# A helical minibinder on a DUF222 protein

The target is a DUF222 domain-containing protein from Streptosporangiales, possibly just one domain of it. Every structure and binding effect described here is computed, and none has been measured.

Target sequence: MVGNRVMALSDGEAVSALWLVLEQQGSPLDAARLRADEARVAEAAGREDIRAEIGPDEKATPGDAARAALLYLAESDPGTVARAAEIAATGRAERFDPALIGVGALVLIAVRTEFKLERDPEKGWAFKLHHRPMRDSTLGRLISKLIGLYPPP

Starting binder, 94 residues: SEKEEIKERIEKIKKLIEKLDKAYEALEKGEPAEDVLEEAVKALKEENVLGLSDEQIEEFRREASKSRLALVVSIIKLGFKAEFMLFEEEEEAQ

Predicted starting complex, target first:
Amino acid sequence: MVGNRVMALSDGEAVSALWLVLEQQGSPLDAARLRADEARVAEAAGREDIRAEIGPDEKATPGDAARAALLYLAESDPGTVARAAEIAATGRAERFDPALIGVGALVLIAVRTEFKLERDPEKGWAFKLHHRPMRDSTLGRLISKLIGLYPPP
Amino acid sequence: SEKEEIKERIEKIKKLIEKLDKAYEALEKGEPAEDVLEEAVKALKEENVLGLSDEQIEEFRREASKSRLALVVSIIKLGFKAEFMLFEEEEEAQ
Repeated sequence: MVGNRVMALSDGEAVSALWLVLEQQGSPLDAARLRADEARVAEAAGREDIRAEIGPDEKATPGDAARAALLYLAESDPGTVARAAEIAATGRAERFDPALIGVGALVLIAVRTEFKLERDPEKGWAFKLHHRPMRDSTLGRLISKLIGLYPPP
Repeated sequence: SEKEEIKERIEKIKKLIEKLDKAYEALEKGEPAEDVLEEAVKALKEENVLGLSDEQIEEFRREASKSRLALVVSIIKLGFKAEFMLFEEEEEAQ
């Protein structure tokens, strides 16, 4: 199944697959948006109330966050995720390492694509993190990994 | 022949990927962004395998010239586009 394929990806493969899925879906992967989203994630991850709500500091690698985002995206678009994982598993895409851009920004874009219709434009996803998603949900796991990319304040 | 045409496209895609990889490495080494941008544009024109129009190449130049980060992001986008194309062409060749 798609989930097993995603979890088999190395960190580099998972970040590459995430980029491919977002590109296929027409998500805005330009430098200005990526920088802004990285700043938003870093700000949210630095909030004590959000980290207390998510639980103990959970350290995550870029691959952990990328794989969690891929599992989340596969709930609505398993075919695109499976294809991206297949291409990424060749290992060739790792020569263009998207990790220099910040995996947190990529994960935030993945979540915002799914949440645009339900989010307050002024309060953003940070408000959503304050109202804790269910721990066992794919979104809850994704948010835990996303916050875990950043050191505690 | 069709098979020979596919092989020729595969080789062109591989050359483009190599040139984009070198451009990416040059950025990592701290080479001037303006020089790397011009090498990338040259590569897109010389290896006209992505089918980009002159207008699309100028759009790439405009976006990639905004900052060093914008150039990095633009090269990564092209690299993944070329890798995706290569994967599809290699499947076609089987």

The starting design lays its fourth helix along the target. Binder Leu69 and Val73 meet target Ala31, binder Ile76 and Phe80 meet target Trp19, and binder Phe84 and Phe87 meet target Ile87. The binder's first helix rests against the target loop running from Arg95 to Leu100.

Each variant is compared with the parent sequence, meaning the best design up to that point.

## Target Trp19 and the Arg95 loop

Q: Might the I76L variant be expected to bind the target more poorly?

A: Yes, much poorer binding is expected. Ile76, on the binder's fourth helix, lies against target Trp19 and Ile101, whereas the leucine variant cannot be placed reliably. The side chains are equally large and both hydrophobic, but branch at different carbons, so shape probably matters here.

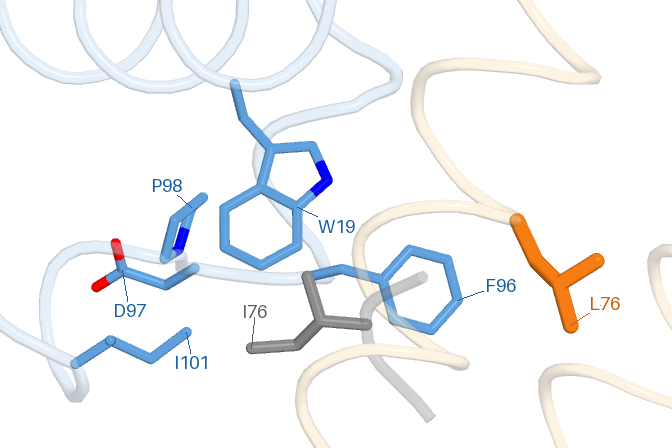
I76L overlaid on the parent's pose near target Trp19, Phe96 and Ile101, with the old side chain gray, the new one orange and target residues blue. Throughout, dashed lines are the polar contacts of just the one model drawn; only those that persist from model to model count as bonds in the text.

Q: With Y24R, does the binder become less sticky toward the target?

A: Yes, it is predicted to be less sticky. Tyr24, on the binder's first helix, hydrogen-bonds to the backbone of target Asp97 and touches target Leu100. With arginine, the binding mode becomes uncertain. Arginine can donate hydrogen bonds too, but its flexible, charged chain may be a poor substitute for a rigid ring.

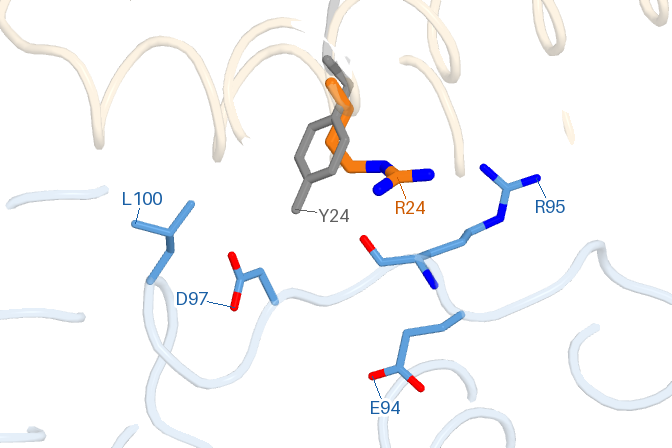
Y24R beside target Glu94, Arg95, Asp97 and Leu100.

Q: How does D21N look for binding?

A: Unremarkable, with predicted binding about unchanged. Binder Asp21, a turn earlier on the same helix, leans on target Arg95. Asparagine keeps that contact, adds a hydrogen bond to the Arg95 backbone and reaches target Phe96, as binder Phe80 now does too. These gains may offset the lost negative charge, and the parent sequence stays.

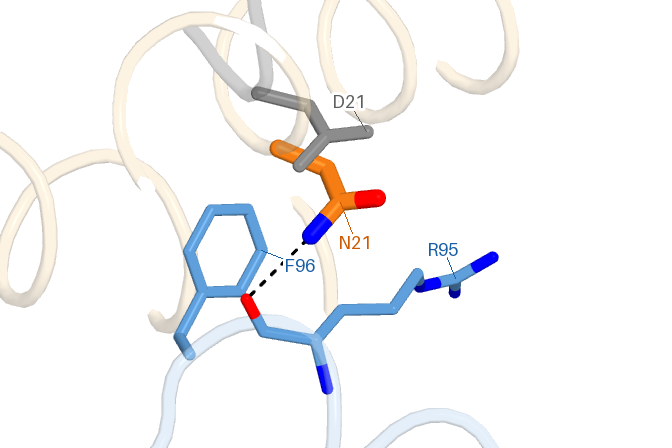
D21N with target Arg95 and Phe96.

Q: Does Y24D disrupt the binder's association with the target?

A: Yes, the computed association is weaker, and the binder's position is in doubt. Aspartate is probably too short to reproduce the tyrosine's hydrogen bond to target Asp97 or its packing with target Leu100. It also brings a negative charge toward an acidic residue.

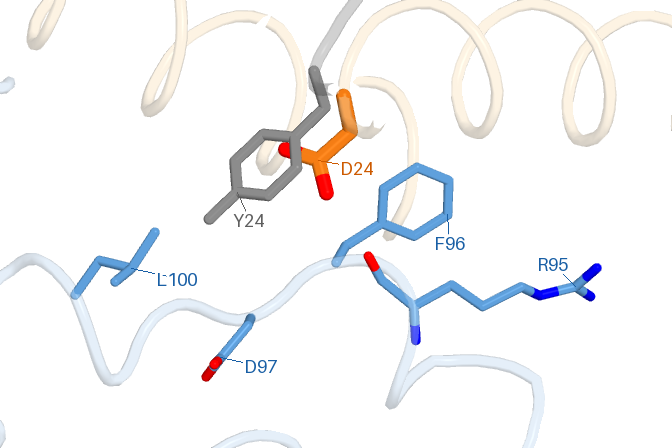
Y24D near target Arg95, Phe96, Asp97 and Leu100.

## Around target Ala31

Q: Would E63A hurt how this binder sticks to the target?

A: Yes, it is predicted to hurt badly. Glu63, on the binder's third helix, only grazes target Asp30 and Ala31, yet the alanine variant has no dependable placement. Such light contact does not explain so large an effect.

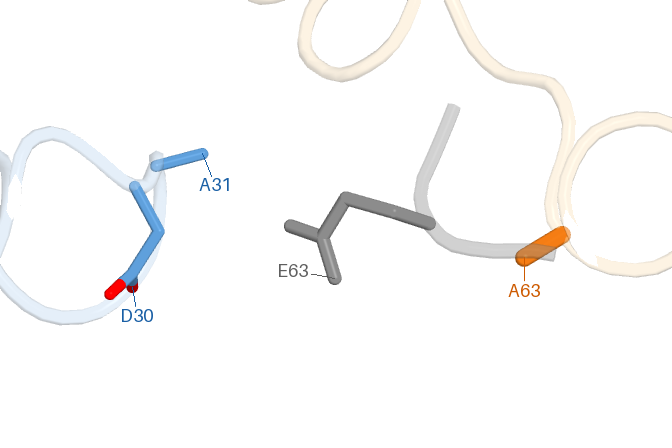
E63A superimposed on the parent's pose, by target Asp30 and Ala31.

Q: Is the S67D variant a stronger or weaker binder than the parent sequence?

A: Far weaker in the prediction, with no clear binding mode. Binder Ser67 lies in the loop before the fourth helix and makes no lasting contact with the target. Added charge might disturb that loop, but the contacts offer no explanation.

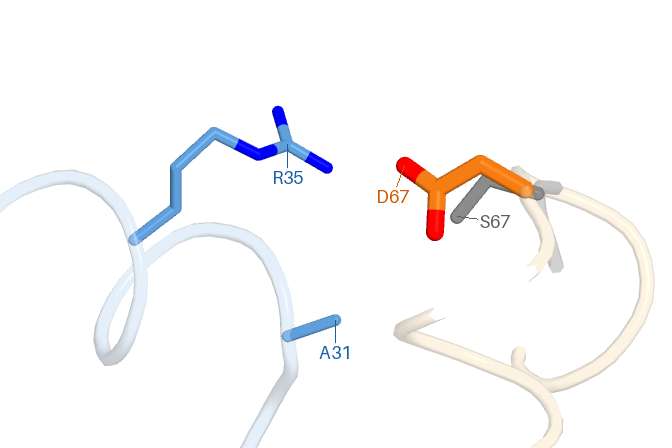
S67D superimposed on the parent's pose, by target Ala31 and Arg35.

Q: Might L69V be expected to weaken binding?

A: Yes, poorer binding is expected. Leu69, early in the binder's fourth helix, rests on target Ala31, while the valine variant's placement is unsure. Valine is shorter and less favorable in helices, so lost reach or a less stable helix could be responsible.

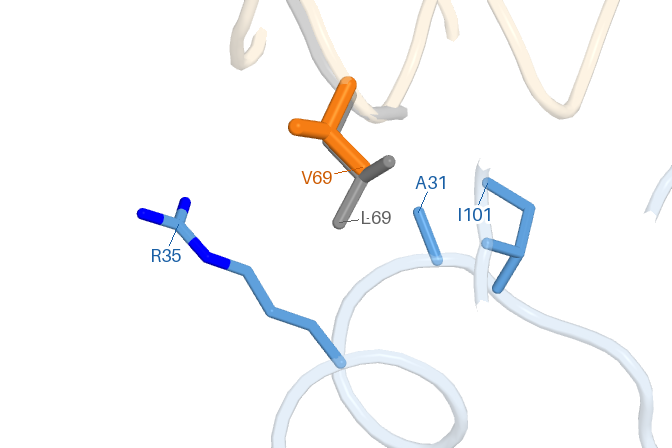
L69V near target Ala31, Arg35 and Ile101.

## Target Arg83 to Leu100

Q: Does L86Q make the binder less sticky toward the target?

A: Yes, less sticky according to the prediction, and the arrangement of the complex is uncertain. Leu86, late in the binder's fourth helix, merely brushes target Arg92. Glutamine makes the position polar, but that faint contact leaves the cause of the decline unclear.

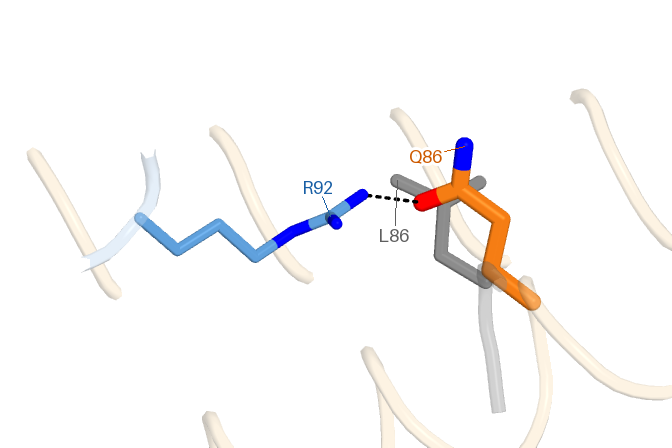
L86Q next to target Arg92.

Q: What is the outlook for binding with F87R?

A: Very poor; predicted binding deteriorates sharply. The ring of binder Phe87 covers target Arg83, Glu86, Ile87 and Thr90, and no trustworthy pose emerges without it. Arginine could in principle pair with Glu86, but it probably sacrifices broad hydrophobic packing while bringing positive charge near Arg83.

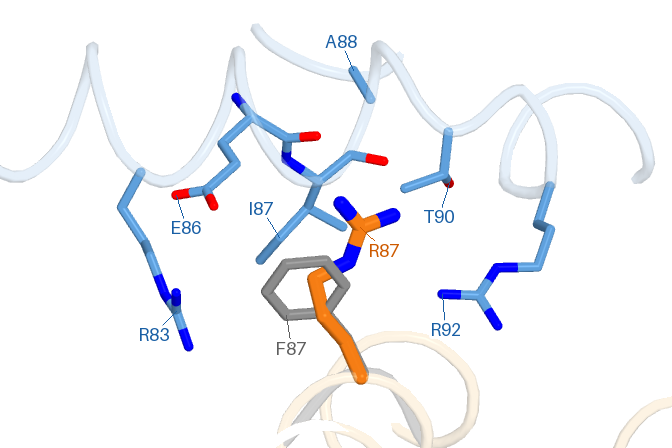
F87R overlaid on the parent's pose, among target Arg83, Glu86, Ile87, Thr90 and Arg92.

Q: Back on the first helix, does Y24L disrupt association with the target?

A: Yes, association is predicted to suffer, and the pose is again doubtful. Leucine is hydrophobic enough for target Leu100, but its side chain cannot hydrogen-bond to the backbone of target Asp97. Since arginine and aspartate also fare worse, the site seems to favor tyrosine's combination of ring, reach and hydroxyl.

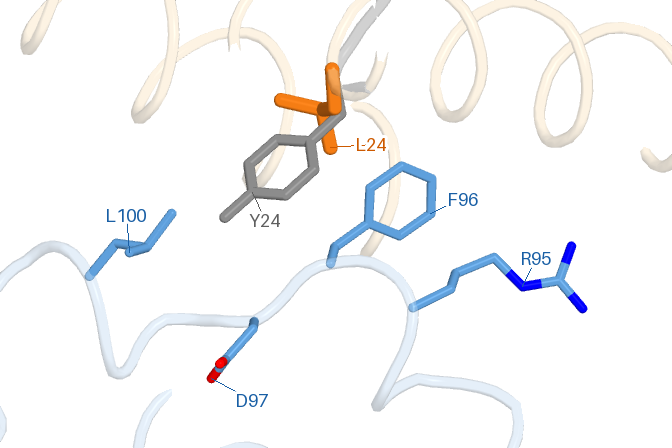
Y24L overlaid on the parent's pose, near target Arg95, Phe96, Asp97 and Leu100.

## The target helix bearing Trp19

Q: Would K77R hurt the binder's hold on the target?

A: No, it is predicted to help. Lys77, midway along the binder's fourth helix, touches target Leu29 and hydrogen-bonds to its backbone. Arginine gives up that bond but keeps the packing, extends to target Trp19 and forms a salt bridge with target Glu23. Its flat, charged tip plausibly suits a site with an aromatic ring beside an acid.

Elsewhere, binder Phe84 gains target Gln24, while binder Ile76 loses target Ile101, binder Phe87 loses target Thr90, and binder Glu91 loses its salt bridge to target Arg83. K77R is carried forward in the parent sequence.

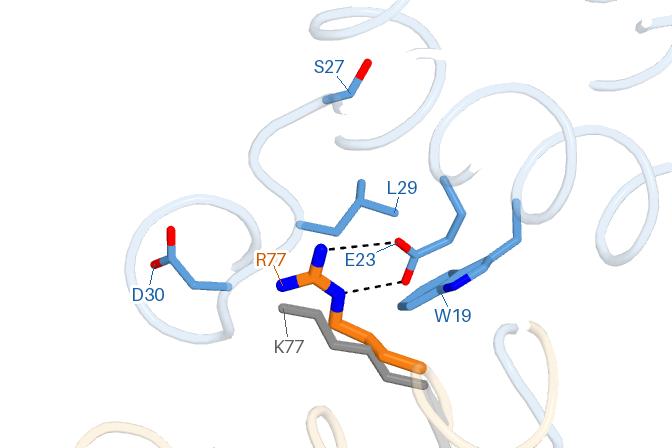
K77R among target Trp19, Glu23, Ser27, Leu29 and Asp30.

Q: With Arg77 in place, is the I76L variant stronger or weaker than the parent sequence?

A: Much weaker, the prediction says. Binder Ile76 now sits against target Trp19 and Phe96, and leucine once more leaves the binder without a reliable position. The same result in both backgrounds supports a preference for isoleucine's shape.

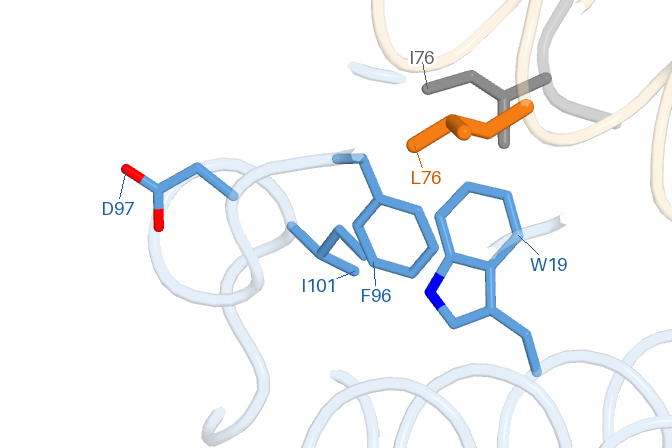
I76L beside target Trp19, Phe96, Asp97 and Ile101.

Q: Might the F84H variant be expected to bind more poorly?

A: No, binding should be similar. Phe84, on the binder's fourth helix, touches target Leu20, Gln24, Arg83 and Ile87; the smaller, more polar histidine keeps only Ile87. Meanwhile, binder Leu69 reaches target Arg35, binder Phe87 regains target Thr90, and binder Glu91 pairs again with target Arg83. These shifts may compensate, and the parent sequence keeps phenylalanine.

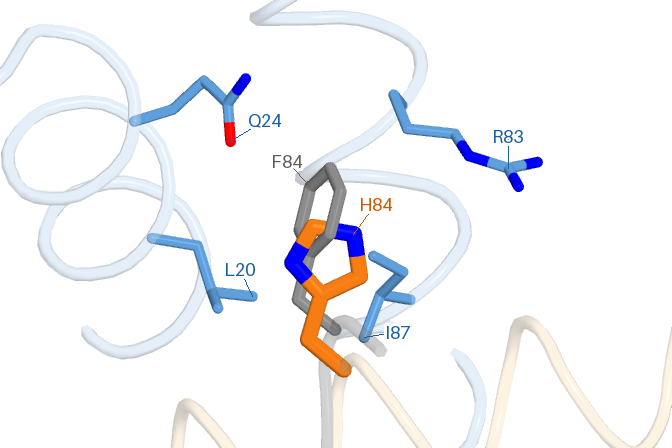
F84H with target Leu20, Gln24, Arg83 and Ile87.

## Target Arg95 and Ala31

Q: With D21E, does the binder become less sticky toward the target?

A: No, it is predicted to become stickier. Binder Asp21 only leans on target Arg95, whereas glutamate also forms a salt bridge with it, probably helped by its extra carbon of reach. Binder Phe80 also picks up target Phe96, although it did so with D21N without an overall gain. D21E joins K77R in the parent sequence.

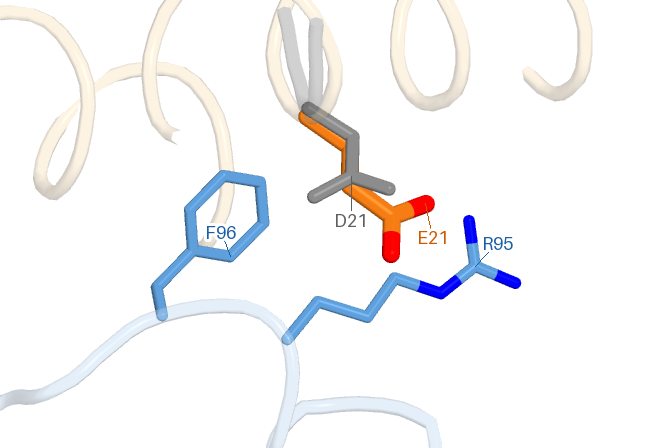
D21E with target Arg95 and Phe96.

Q: How does A70S look for binding?

A: Promising: predicted binding improves. Position 70, near the start of the binder's fourth helix, only skims target Ala31 as either alanine or serine. The added hydroxyl finds no evident partner, and the salt bridge from binder Glu21 to target Arg95 disappears, so the contacts do not account for the gain. A70S is kept.

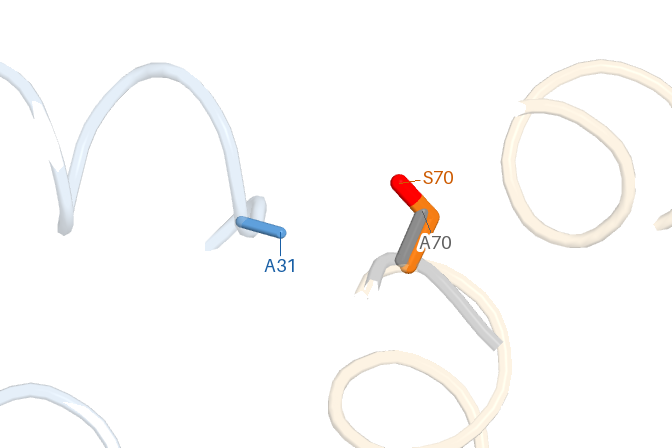
A70S next to target Ala31.

## The complex as a whole

The best design combines D21E, A70S and K77R. It is predicted to bind far better than the starting design, with a confidently modelled interface.

Final binder sequence: SEKEEIKERIEKIKKLIEKLEKAYEALEKGEPAEDVLEEAVKALKEENVLGLSDEQIEEFRREASKSRLSLVVSIIRLGFKAEFMLFEEEEEAQ

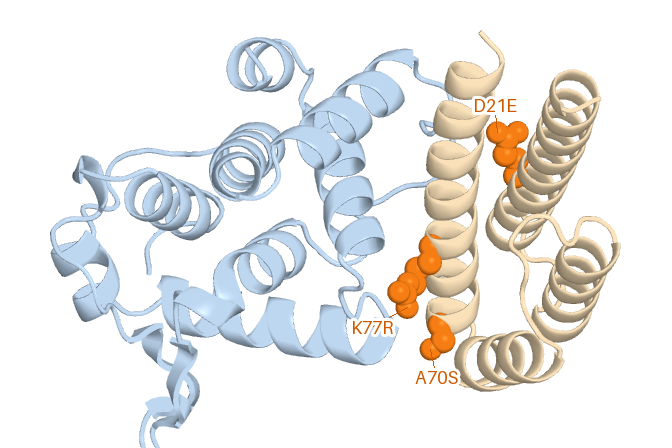
The final complex, with the target pale blue, the binder pale orange and the side chains that differ from the start as orange spheres.

## What this target wants from a binder

The predictions favor a helix that presents hydrophobic side chains of the appropriate shape. Binder Ile76 meets target Trp19 and Phe96, binder Leu69 covers target Ala31, and binder Phe87 lies over target Ile87. Binder Phe80 sits centrally against target Trp19, Leu20 and Pro98, though no mutation tests it. Position 84 tolerates either phenylalanine or histidine.

Among polar contacts, the predictions favor arginine at binder position 77, facing target Glu23 and Trp19, and tyrosine at 24, bonding to the backbone of target Asp97. Glutamate is preferred at binder position 21, although binder Glu25 supplies the final salt bridge to target Arg95. Binder Glu88 and Glu91 pair with target Arg83, and binder Glu90 with target Arg92, all untested by mutation.

The predictions argue against leucine at binder position 76, valine at 69, arginine at 87, and each tested replacement for Tyr24. They also favor keeping binder Glu63, Ser67 and Leu86 and choosing serine at 70, so even positions with little or no target contact deserve care.